The site on this integron gene cassette protein from Pseudomonadota posed a problem of mixed chemistry. Its strands, helices and a short loop presented hydrophobic side chains alongside amides, charged groups and stretches of backbone. A binder covering such a surface has to bury the nonpolar parts while replacing the hydrogen bonds that the polar parts would otherwise make with water.

The target sequence was: MANMQAKVELVTRIRNVLREGGLVEMVVWRLPQPVPPSPHAFKYRLAYVVDGERVVGFDNERGKGDHKHVGALECPYQFVDVDRLIDDFQIEVETWNNAH

The starting binder was a nanobody of 123 residues: ELQLVESGGGLVQAGGSLTVSCAASGFTLSNWNMGWSRQAPGKERELVAAIGILGKITYADTVKGRFTISRDNAKNTLYLQMNSLKPEDTAMYYCAARLGSFPLSLTARYDYWGQGTQVTVSG

This is the structural model for those sequences.
């Protein structure tokens, strides 16, 4: 938990071994107020790591706003809510696993 | 060893109730999208209920209002409470765990499956 306020609440924290060499880590926090440039009050880091390399990532840390990493590509992500965030991440993980 | 084991199936009269369970070992059930699927003889397997990591629940229209999915994280167990049972509910009931789209999809690869428990509704 980086420089968070005293009333930060943990929404979820999950670590799953998905397949040989594949690890899913998800953490989502609810903040007392938004941290710009994100207009919403959640902070998150979702990662799928295969053989030590992150192949899918969704985060809004380090002042970059909501964004995702799919392979070498980094692009903006449109946050809707936490359920959609987790679904979108899981879809990208499944897509990666289906192609590899 | 990661395992899912269903139990609680049996023979029940139409209009009756039955609860089936799925015990998970080797992994934390609440960290996965969990679901119940069923397969009747000669039919394709169909998802009947799912519960997501954050607790969002989805039911097939054919069971909505009659079936209730739930989980007990302390016992690492998934449940399906089936009320107002009909002969059409006769099937092998399977629990499954997956990482993927919500609701649980039967066409995607599943990481874990149980062996199933038979539910037979007579009458």
């Amino acid at each position: 938990m980086a420089n968070m306020q005293a009333k930060v609440e943990l929404v979820t924290r999950i670590r799953n071994v998905l397949r040989e060499g594949g690890l899913v880590e998800m953490v989502v926090w609810r903040l007392p107020q938004p941290v710009p440039p994100s207009p919403h009050a959640f902070k998150y880091r979702l990662a799928y790591v295969v053989d030590g390399e992150r192949v899918v990532g969704f985060d809004n840390e380090r002042g970059k706003g909501d964004h995702k990493h799919v392979g070498a590509l980094e692009c903006p992500y449109q946050f809707v809510d936490v359920d959609r965030l987790i679904d979108d991440f899981q879809i990208e993980v499944e897509t990666w696993n289906n192609a590899h | 060893e990661l395992q899912l084991v269903e139990s609680g199936g049996g023979l029940v009269q139409a209009g009756g109730s039955l609860t089936v369970s799925c015990a998970a070992s080797g992994f934390t059930l609440s960290n996965w999208n969990m679901g119940w699927s069923r397969q009747a003889p000669g039919k394709e397997r169909e998802l009947v209920a799912a519960i997501g990591i954050l607790g969002k629940i989805t039911y097939a229209d054919t069971v909505k209002g009659r079936f209730t999915i739930s989980r007990d994280n302390a016992k690492n167990t998934l449940y399906l409470q089936m009320n107002s049972l009909k002969p059409e509910d006769t099937a092998m009931y399977y629990c499954a765990a997956r990482l993927g789209s919500f609701p649980l999809s039967l066409t995607a690869r599943y990481d874990y499956w149980g062996q199933g428990t038979q539910v037979t509704v007579s009458g």

Residues are numbered sequentially along each chain, not by an antibody scheme. All structures and mutational effects were computed, and none was measured experimentally.

At the start, the nanobody's first binding loop, CDR1, lay against target strand residues I14, N16 and L18. CDR2 reached from target T12 and I14 to a helix at V82, D83 and I86, while CDR3 met target L18, V24, Q90, I91 and E94. Each mutant was compared with its parent, the best design up to that point.

## Mutant 1: F27H

Histidine replaced F27 in CDR1, which had no stable contact with the target. Introduced into the parent, F27H produced a loss in predicted binding and was dropped. The mutant could not be placed reliably on the target, and the contacts offered no explanation.

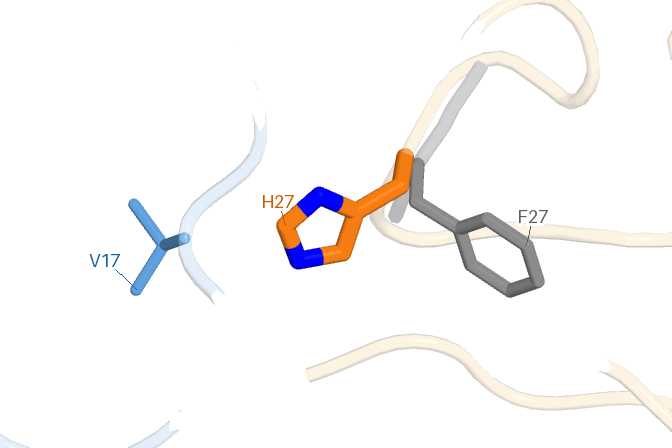
F27H laid onto the parent's pose near target V17, with the old side chain gray, the new one orange and the target blue. Only one of the repeated predictions is pictured each time, with dashes for its possible hydrogen bonds; the description keeps to bonds found in a majority of the models.

## Mutant 2: D111P

Proline replaced D111 in CDR3, which only grazed target L18. Predicted affinity went sharply down, and aspartate was kept. No well-defined complex emerged. Proline restricts the backbone and removes its amide hydrogen, so the cost may have come from a change in loop shape.

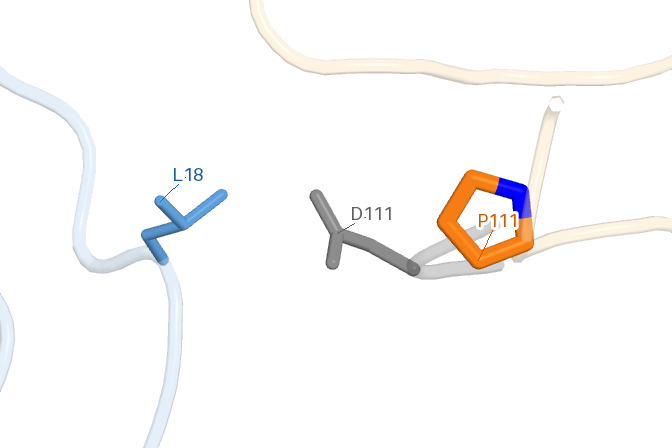
D111P laid onto the parent's pose near target L18.

## Mutant 3: T28P

Proline replaced T28 in CDR1, a residue without persistent target contacts. The modeled complex suggested that T28P tightened binding, and this mutant became the parent. P28 made no steady contact either, but nearby binder N31 gained a hydrogen bond to target N16. The proline probably acted indirectly, favoring a loop shape that presented N31 to the strand.

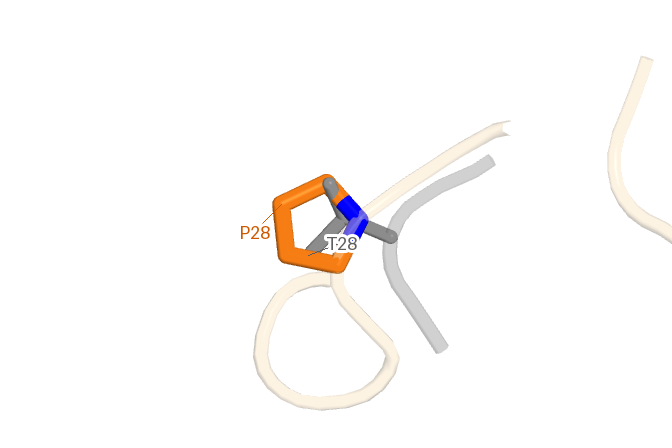
T28P, with no target residue close enough to be drawn.

## Mutant 4: L99W

Tryptophan replaced L99 in CDR3, which rested against target L18, V24 and Q90. Our model suggested that L99W left recognition about the same, and leucine was retained. The indole kept those partners and also reached target M26 and F89, while binder S101 gained contact with target I91. However, binder W32 lost its packing against target N16, and binder D111 lost its backbone hydrogen bond to target R19. The hydrophobic patch apparently had room for a larger group, but at an offsetting cost elsewhere.

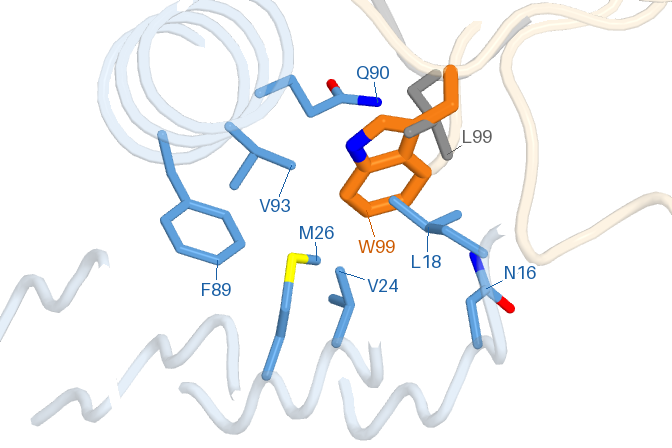
L99W, with the parent laid onto the new pose, among target residues including L18, V24, M26, F89 and Q90.

## Mutant 5: R109K

Lysine replaced R109 in CDR3, which brushed target loop residues R19 and E20. In the parent, R109K produced a gain in predicted binding, so it was carried forward with T28P. K109 hydrogen-bonded to target N98 and, through its backbone, to target R19. Binder Y110 also gained packing against target N97 and a hydrogen bond to the backbone of target N98. Since the charge was unchanged, the smaller end group of lysine may have let the loop settle against the helix.

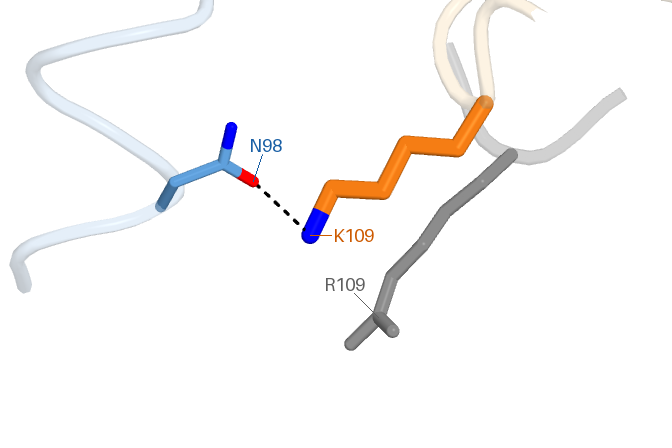
R109K beside target N98.

## Mutant 6: K56A

Alanine replaced K56 in CDR2, which made only glancing contact with target D83. Computed affinity fell steeply, and lysine stayed. No dependable binding arrangement was found. Lysine may have supplied attraction to the acidic helix, which can act without a stable salt bridge, although so slight a contact did not establish the cause.

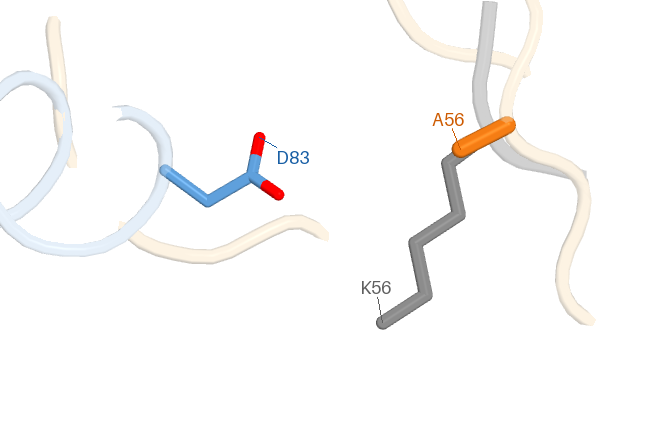
K56A laid onto the parent's pose near target D83.

## Mutant 7: I53T

Threonine replaced I53 in CDR2, which in this parent lightly touched target T12 and M26. The modeling suggested that I53T greatly loosened binding, and it was set aside. The mutant's position on the target was uncertain. Threonine keeps the branching of isoleucine but is smaller and polar, so it may have suited this partly nonpolar environment poorly.

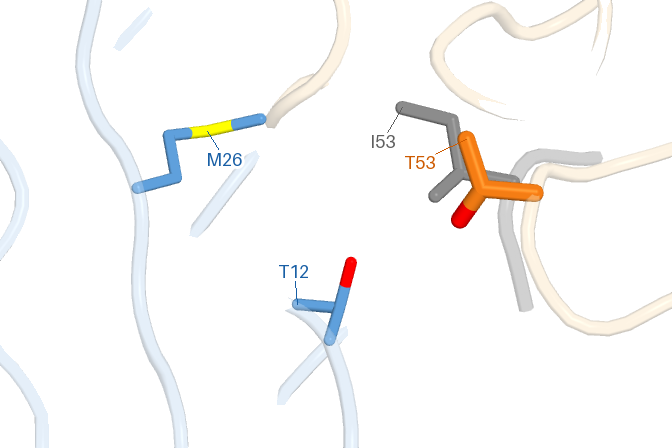
I53T laid onto the parent's pose near target T12 and M26.

## Mutant 8: Y112E

Glutamate replaced Y112 in CDR3, which lay against target R19 and hydrogen-bonded to its backbone. Our model suggested that Y112E severely hindered recognition, and the parent was kept. No reliable complex was obtained. An acid might seem a natural partner for arginine, but charge apparently could not substitute for the ring's packing surface and the placement of its hydroxyl.

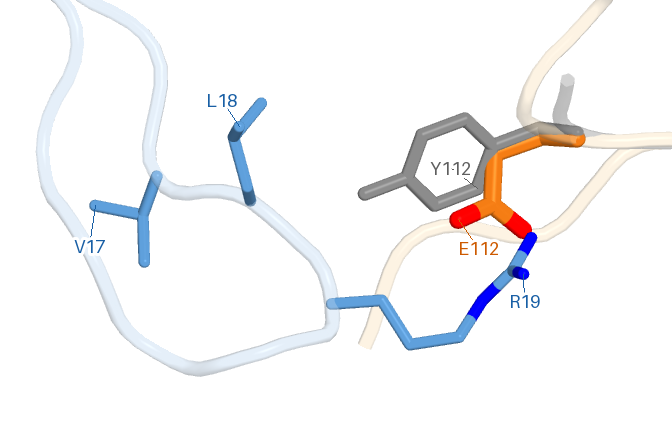
Y112E laid onto the parent's pose near target V17, L18 and R19.

## Mutant 9: S101G

Glycine replaced S101 in CDR3, whose side chain and backbone both hydrogen-bonded to target D87. Introduced into the parent, S101G produced a large loss in predicted binding and was discarded. G101 merely skimmed target D87, and binder Y110 lost its packing against target E94 and N97 and its bond to the backbone of target N98. Removing the hydroxyl and freeing the backbone probably unsettled other parts of CDR3.

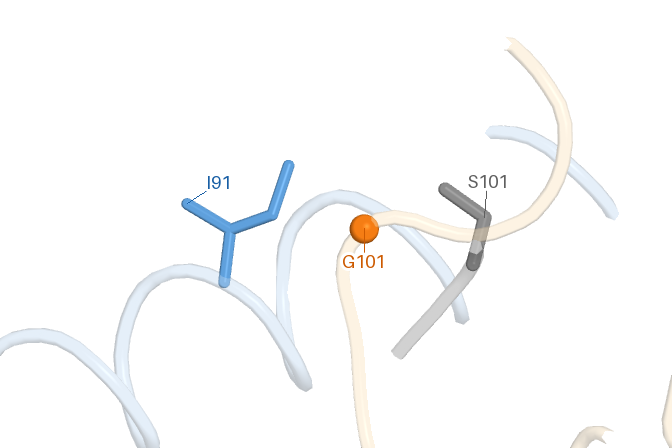
S101G near target I91, with the parent laid onto the new pose.

## Mutant 10: W32F

Phenylalanine replaced W32 in CDR1, which covered target N16 and L18. Predicted affinity dropped markedly, so tryptophan remained. The mutant had no convincing bound orientation. Although still aromatic, the smaller ring may have been unable to span these neighboring strand side chains as the indole had.

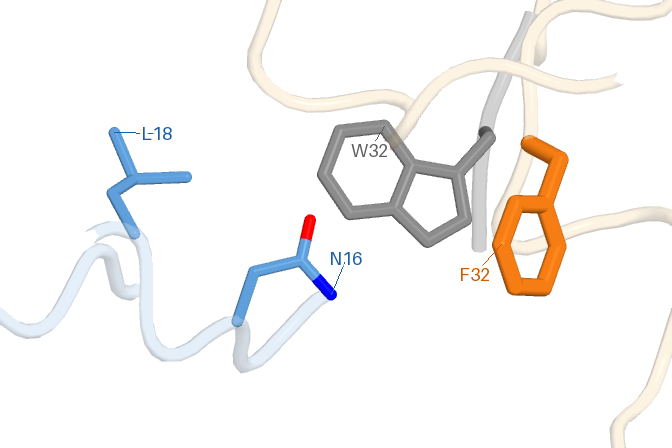
W32F beside target N16 and L18.

## Mutant 11: S101H

Histidine replaced binder S101, the hydrogen-bonding partner of target D87. The modeled complex suggested that S101H loosened binding greatly, and serine was retained. H101 leaned against target D87 without the hydrogen bonds, while binder Y110 lost its packing and hydrogen bonding with target N98. Together with the glycine result, this implied that a small hydroxyl group fitted the carboxylate in a way that neither flexibility nor bulk could reproduce.

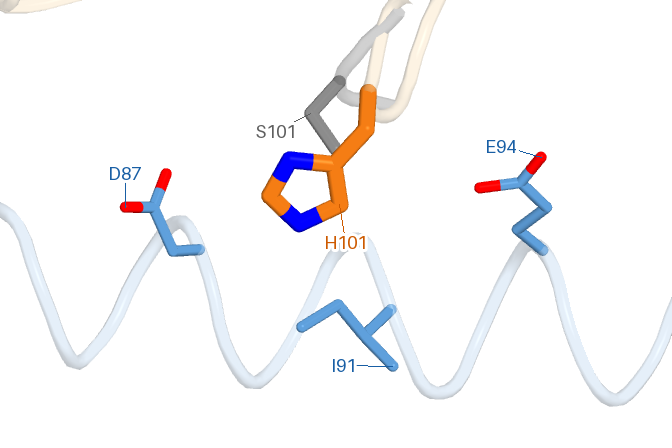
S101H near target D87, I91 and E94, with the parent laid onto the new pose.

## Mutant 12: Y112F

Phenylalanine replaced binder Y112, preserving the ring that lay against target R19 but removing the hydroxyl bonded to its backbone. Our model suggested that Y112F strongly hindered recognition, and it was not adopted. F112 held no lasting target contact. Binder S101 lost its backbone bond to target D87, and binder Y110 lost its packing against target E94 and its bond to the target N98 backbone. The hydroxyl thus appeared to anchor both its own ring and the wider loop.

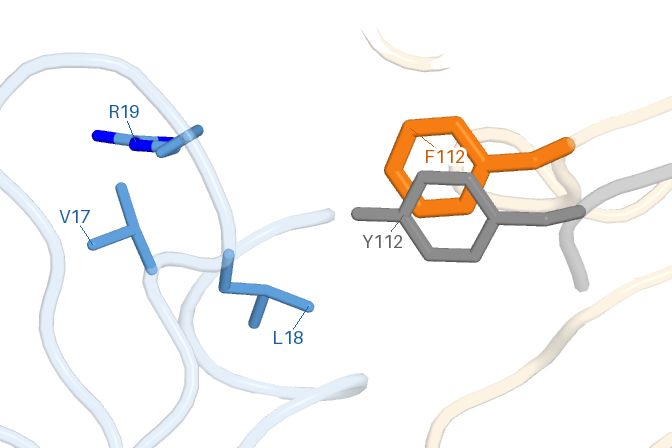
Y112F beside target V17, L18 and R19.

## Mutant 13: W32H

Histidine replaced binder W32, which packed against target N16 and L18. In the parent, W32H produced a large loss in computed binding and was rejected. The model could not settle on a complex. Histidine can offer a ring NH, as tryptophan does, but both smaller rings had now fared poorly, pointing to the breadth of the indole as the likely requirement.

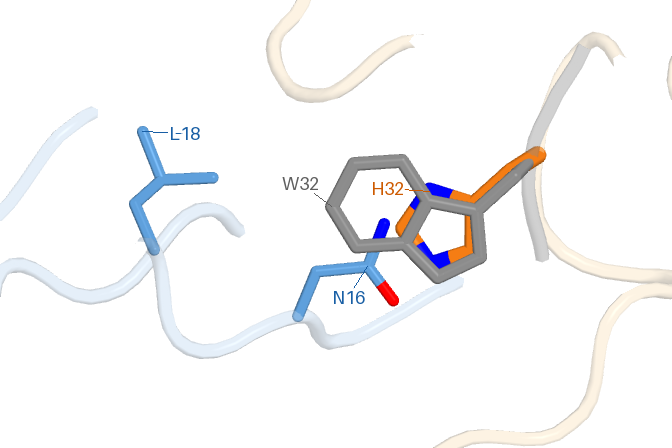
W32H laid onto the parent's pose near target N16 and L18.

## Mutant 14: F27H

Histidine again replaced binder F27, which in the T28P/R109K parent packed against target V17. Predicted affinity went up, and F27H/T28P/R109K became the parent. H27 packed against target N16 and V17 and hydrogen-bonded to the V17 backbone, although the salt bridge between binder R98 and target E94 was lost.

Imidazole probably suited this strand because it could both pack and satisfy a backbone polar group. The same mutation had been unfavorable in the starting design, where F27 lacked a steady partner. The intervening mutations may have brought this position within reach, but their separate contributions were not tested.

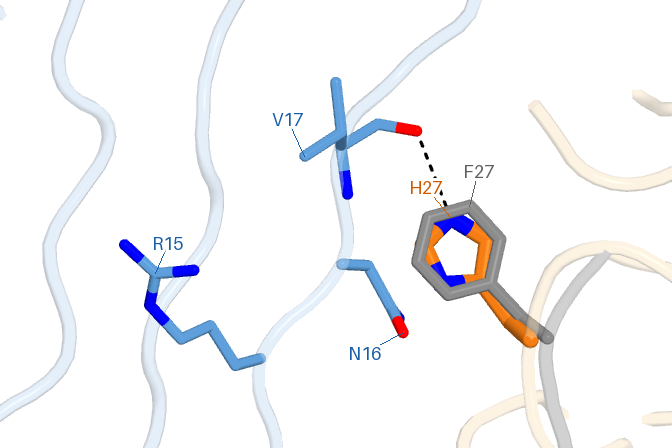
F27H beside target R15, N16 and V17.

## Mutant 15: N31R

Arginine replaced N31 in CDR1. The asparagine packed against target I14, hydrogen-bonded to the backbone of target R15, and bonded to target N16 through both its side chain and backbone. The modeling suggested that N31R greatly loosened binding, so asparagine stayed. No trustworthy placement resulted. A long, charged side chain probably could not reproduce the close geometry of the short amide.

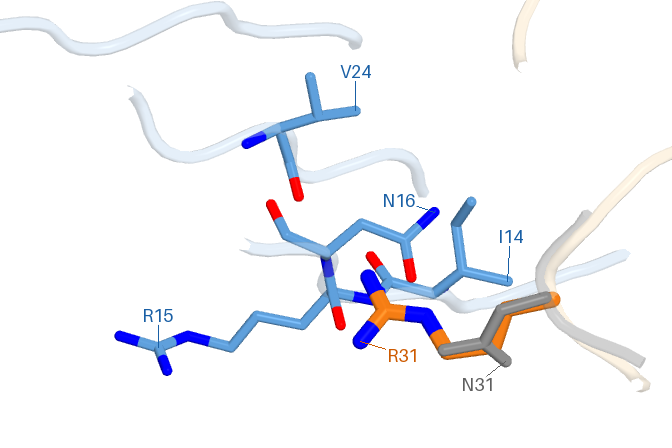
N31R laid onto the parent's pose near target I14, R15, N16 and V24.

## Mutant 16: I53F

Phenylalanine replaced binder I53, which was still in marginal contact with target T12 and M26. Our model suggested that I53F severely hindered recognition, and isoleucine was kept. The bound arrangement was unresolved. With threonine also disfavored, the position seemed to need both moderate size and nonpolar character, perhaps to support the loop itself. Its sparse target contacts did not explain either loss.

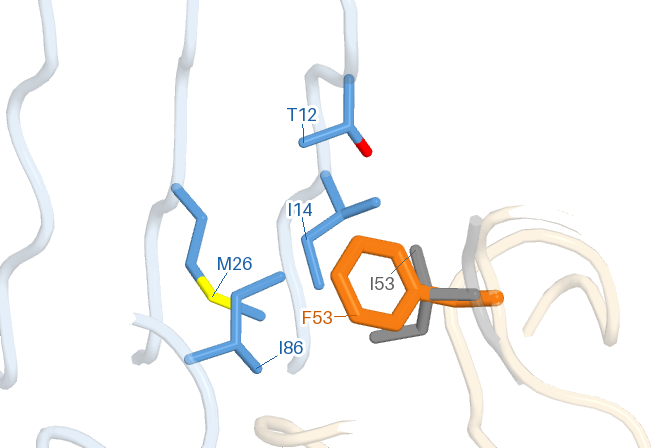
I53F laid onto the parent's pose near target T12, I14, M26 and I86.

## Mutant 17: Y112N

Asparagine replaced binder Y112, the packing and hydrogen-bonding partner of target R19. Introduced into the parent, Y112N produced a large loss in predicted binding and was dropped. No clear binding mode appeared. Asparagine can donate a hydrogen bond but lacks the reach and surface of tyrosine. All the replacements here were consistent with a need for ring and hydroxyl together.

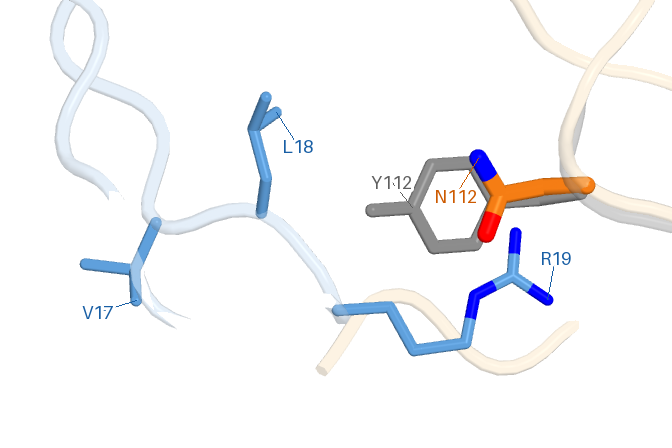
Y112N laid onto the parent's pose near target V17, L18 and R19.

## Mutant 18: K109Q

Glutamine replaced binder K109, which in the current parent only grazed target R19. Computed affinity went far down, and lysine was retained. The mutant could not be positioned with confidence, and the faint parental contact did not account for this. Positive charge may have helped near the target's acidic residues, although the earlier advantage of lysine over arginine suggested that shape mattered too.

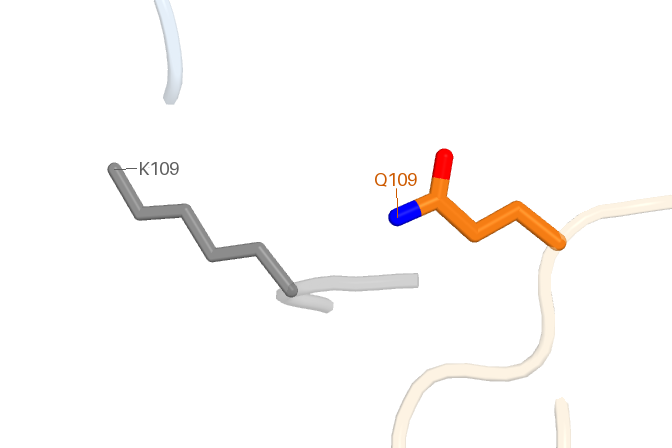
K109Q laid onto the parent's pose, with no target residue close enough to be drawn.

## Mutant 19: N31H

Histidine replaced binder N31, which touched target I14 and hydrogen-bonded to target R15 and N16. The modeled complex suggested that N31H loosened binding greatly, and the parent stood. The nanobody shifted, leaving H31 without a stable partner. Binder L99 lost its packing against target L18, and binder Y110 lost its packing and hydrogen bond with target N98. As with arginine, the larger side chain probably disrupted a polar network that helped align the binder.

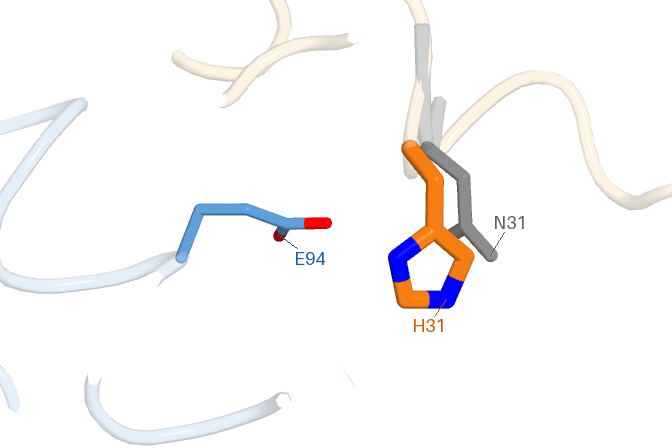
N31H, with the parent laid onto the new pose and target E94 drawn.

## The resulting design and the target's preferences

The best design in the series was F27H/T28P/R109K, which had a confidently modeled interface and was predicted to bind far better than the start.

Its sequence was: ELQLVESGGGLVQAGGSLTVSCAASGHPLSNWNMGWSRQAPGKERELVAAIGILGKITYADTVKGRFTISRDNAKNTLYLQMNSLKPEDTAMYYCAARLGSFPLSLTAKYDYWGQGTQVTVSG

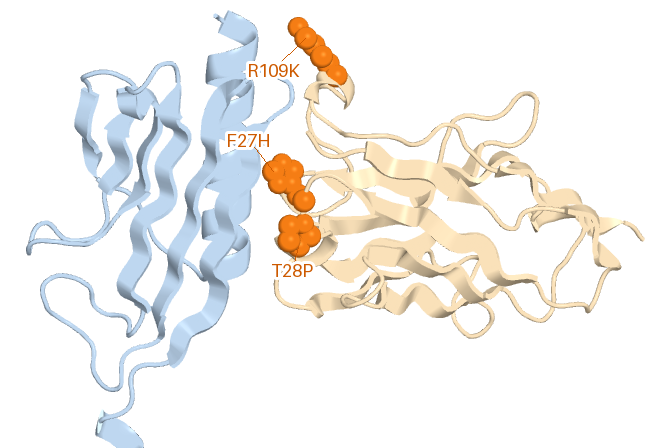
The final complex, with the target pale blue, the binder pale orange and the side chains changed by F27H/T28P/R109K as orange spheres.

The predictions favored a binder that combined packing with well-placed hydrogen bonds, often to the target backbone. Along the target strand from I14 to L18, this meant a short amide at binder position 31, a broad indole at 32 and, with P28 and K109 present, a hydrogen-bonding ring at 27. In CDR3, they favored a small hydroxyl at 101 for target D87, a complete tyrosine at 112 for target R19, and lysine over arginine or glutamine at 109. Either leucine or tryptophan at binder position 99 served the hydrophobic patch at target L18 and V24. Binder Y110 lay against target E20, E94, N97 and N98, and binder L54 against target T12 and V82, although neither was varied.

The predictions disfavored enlarging binder N31, shrinking W32, removing the hydroxyl of S101 or Y112, and placing proline at 111. They also favored keeping the aliphatic I53 and the cationic K56, even though these binder residues scarcely met the target.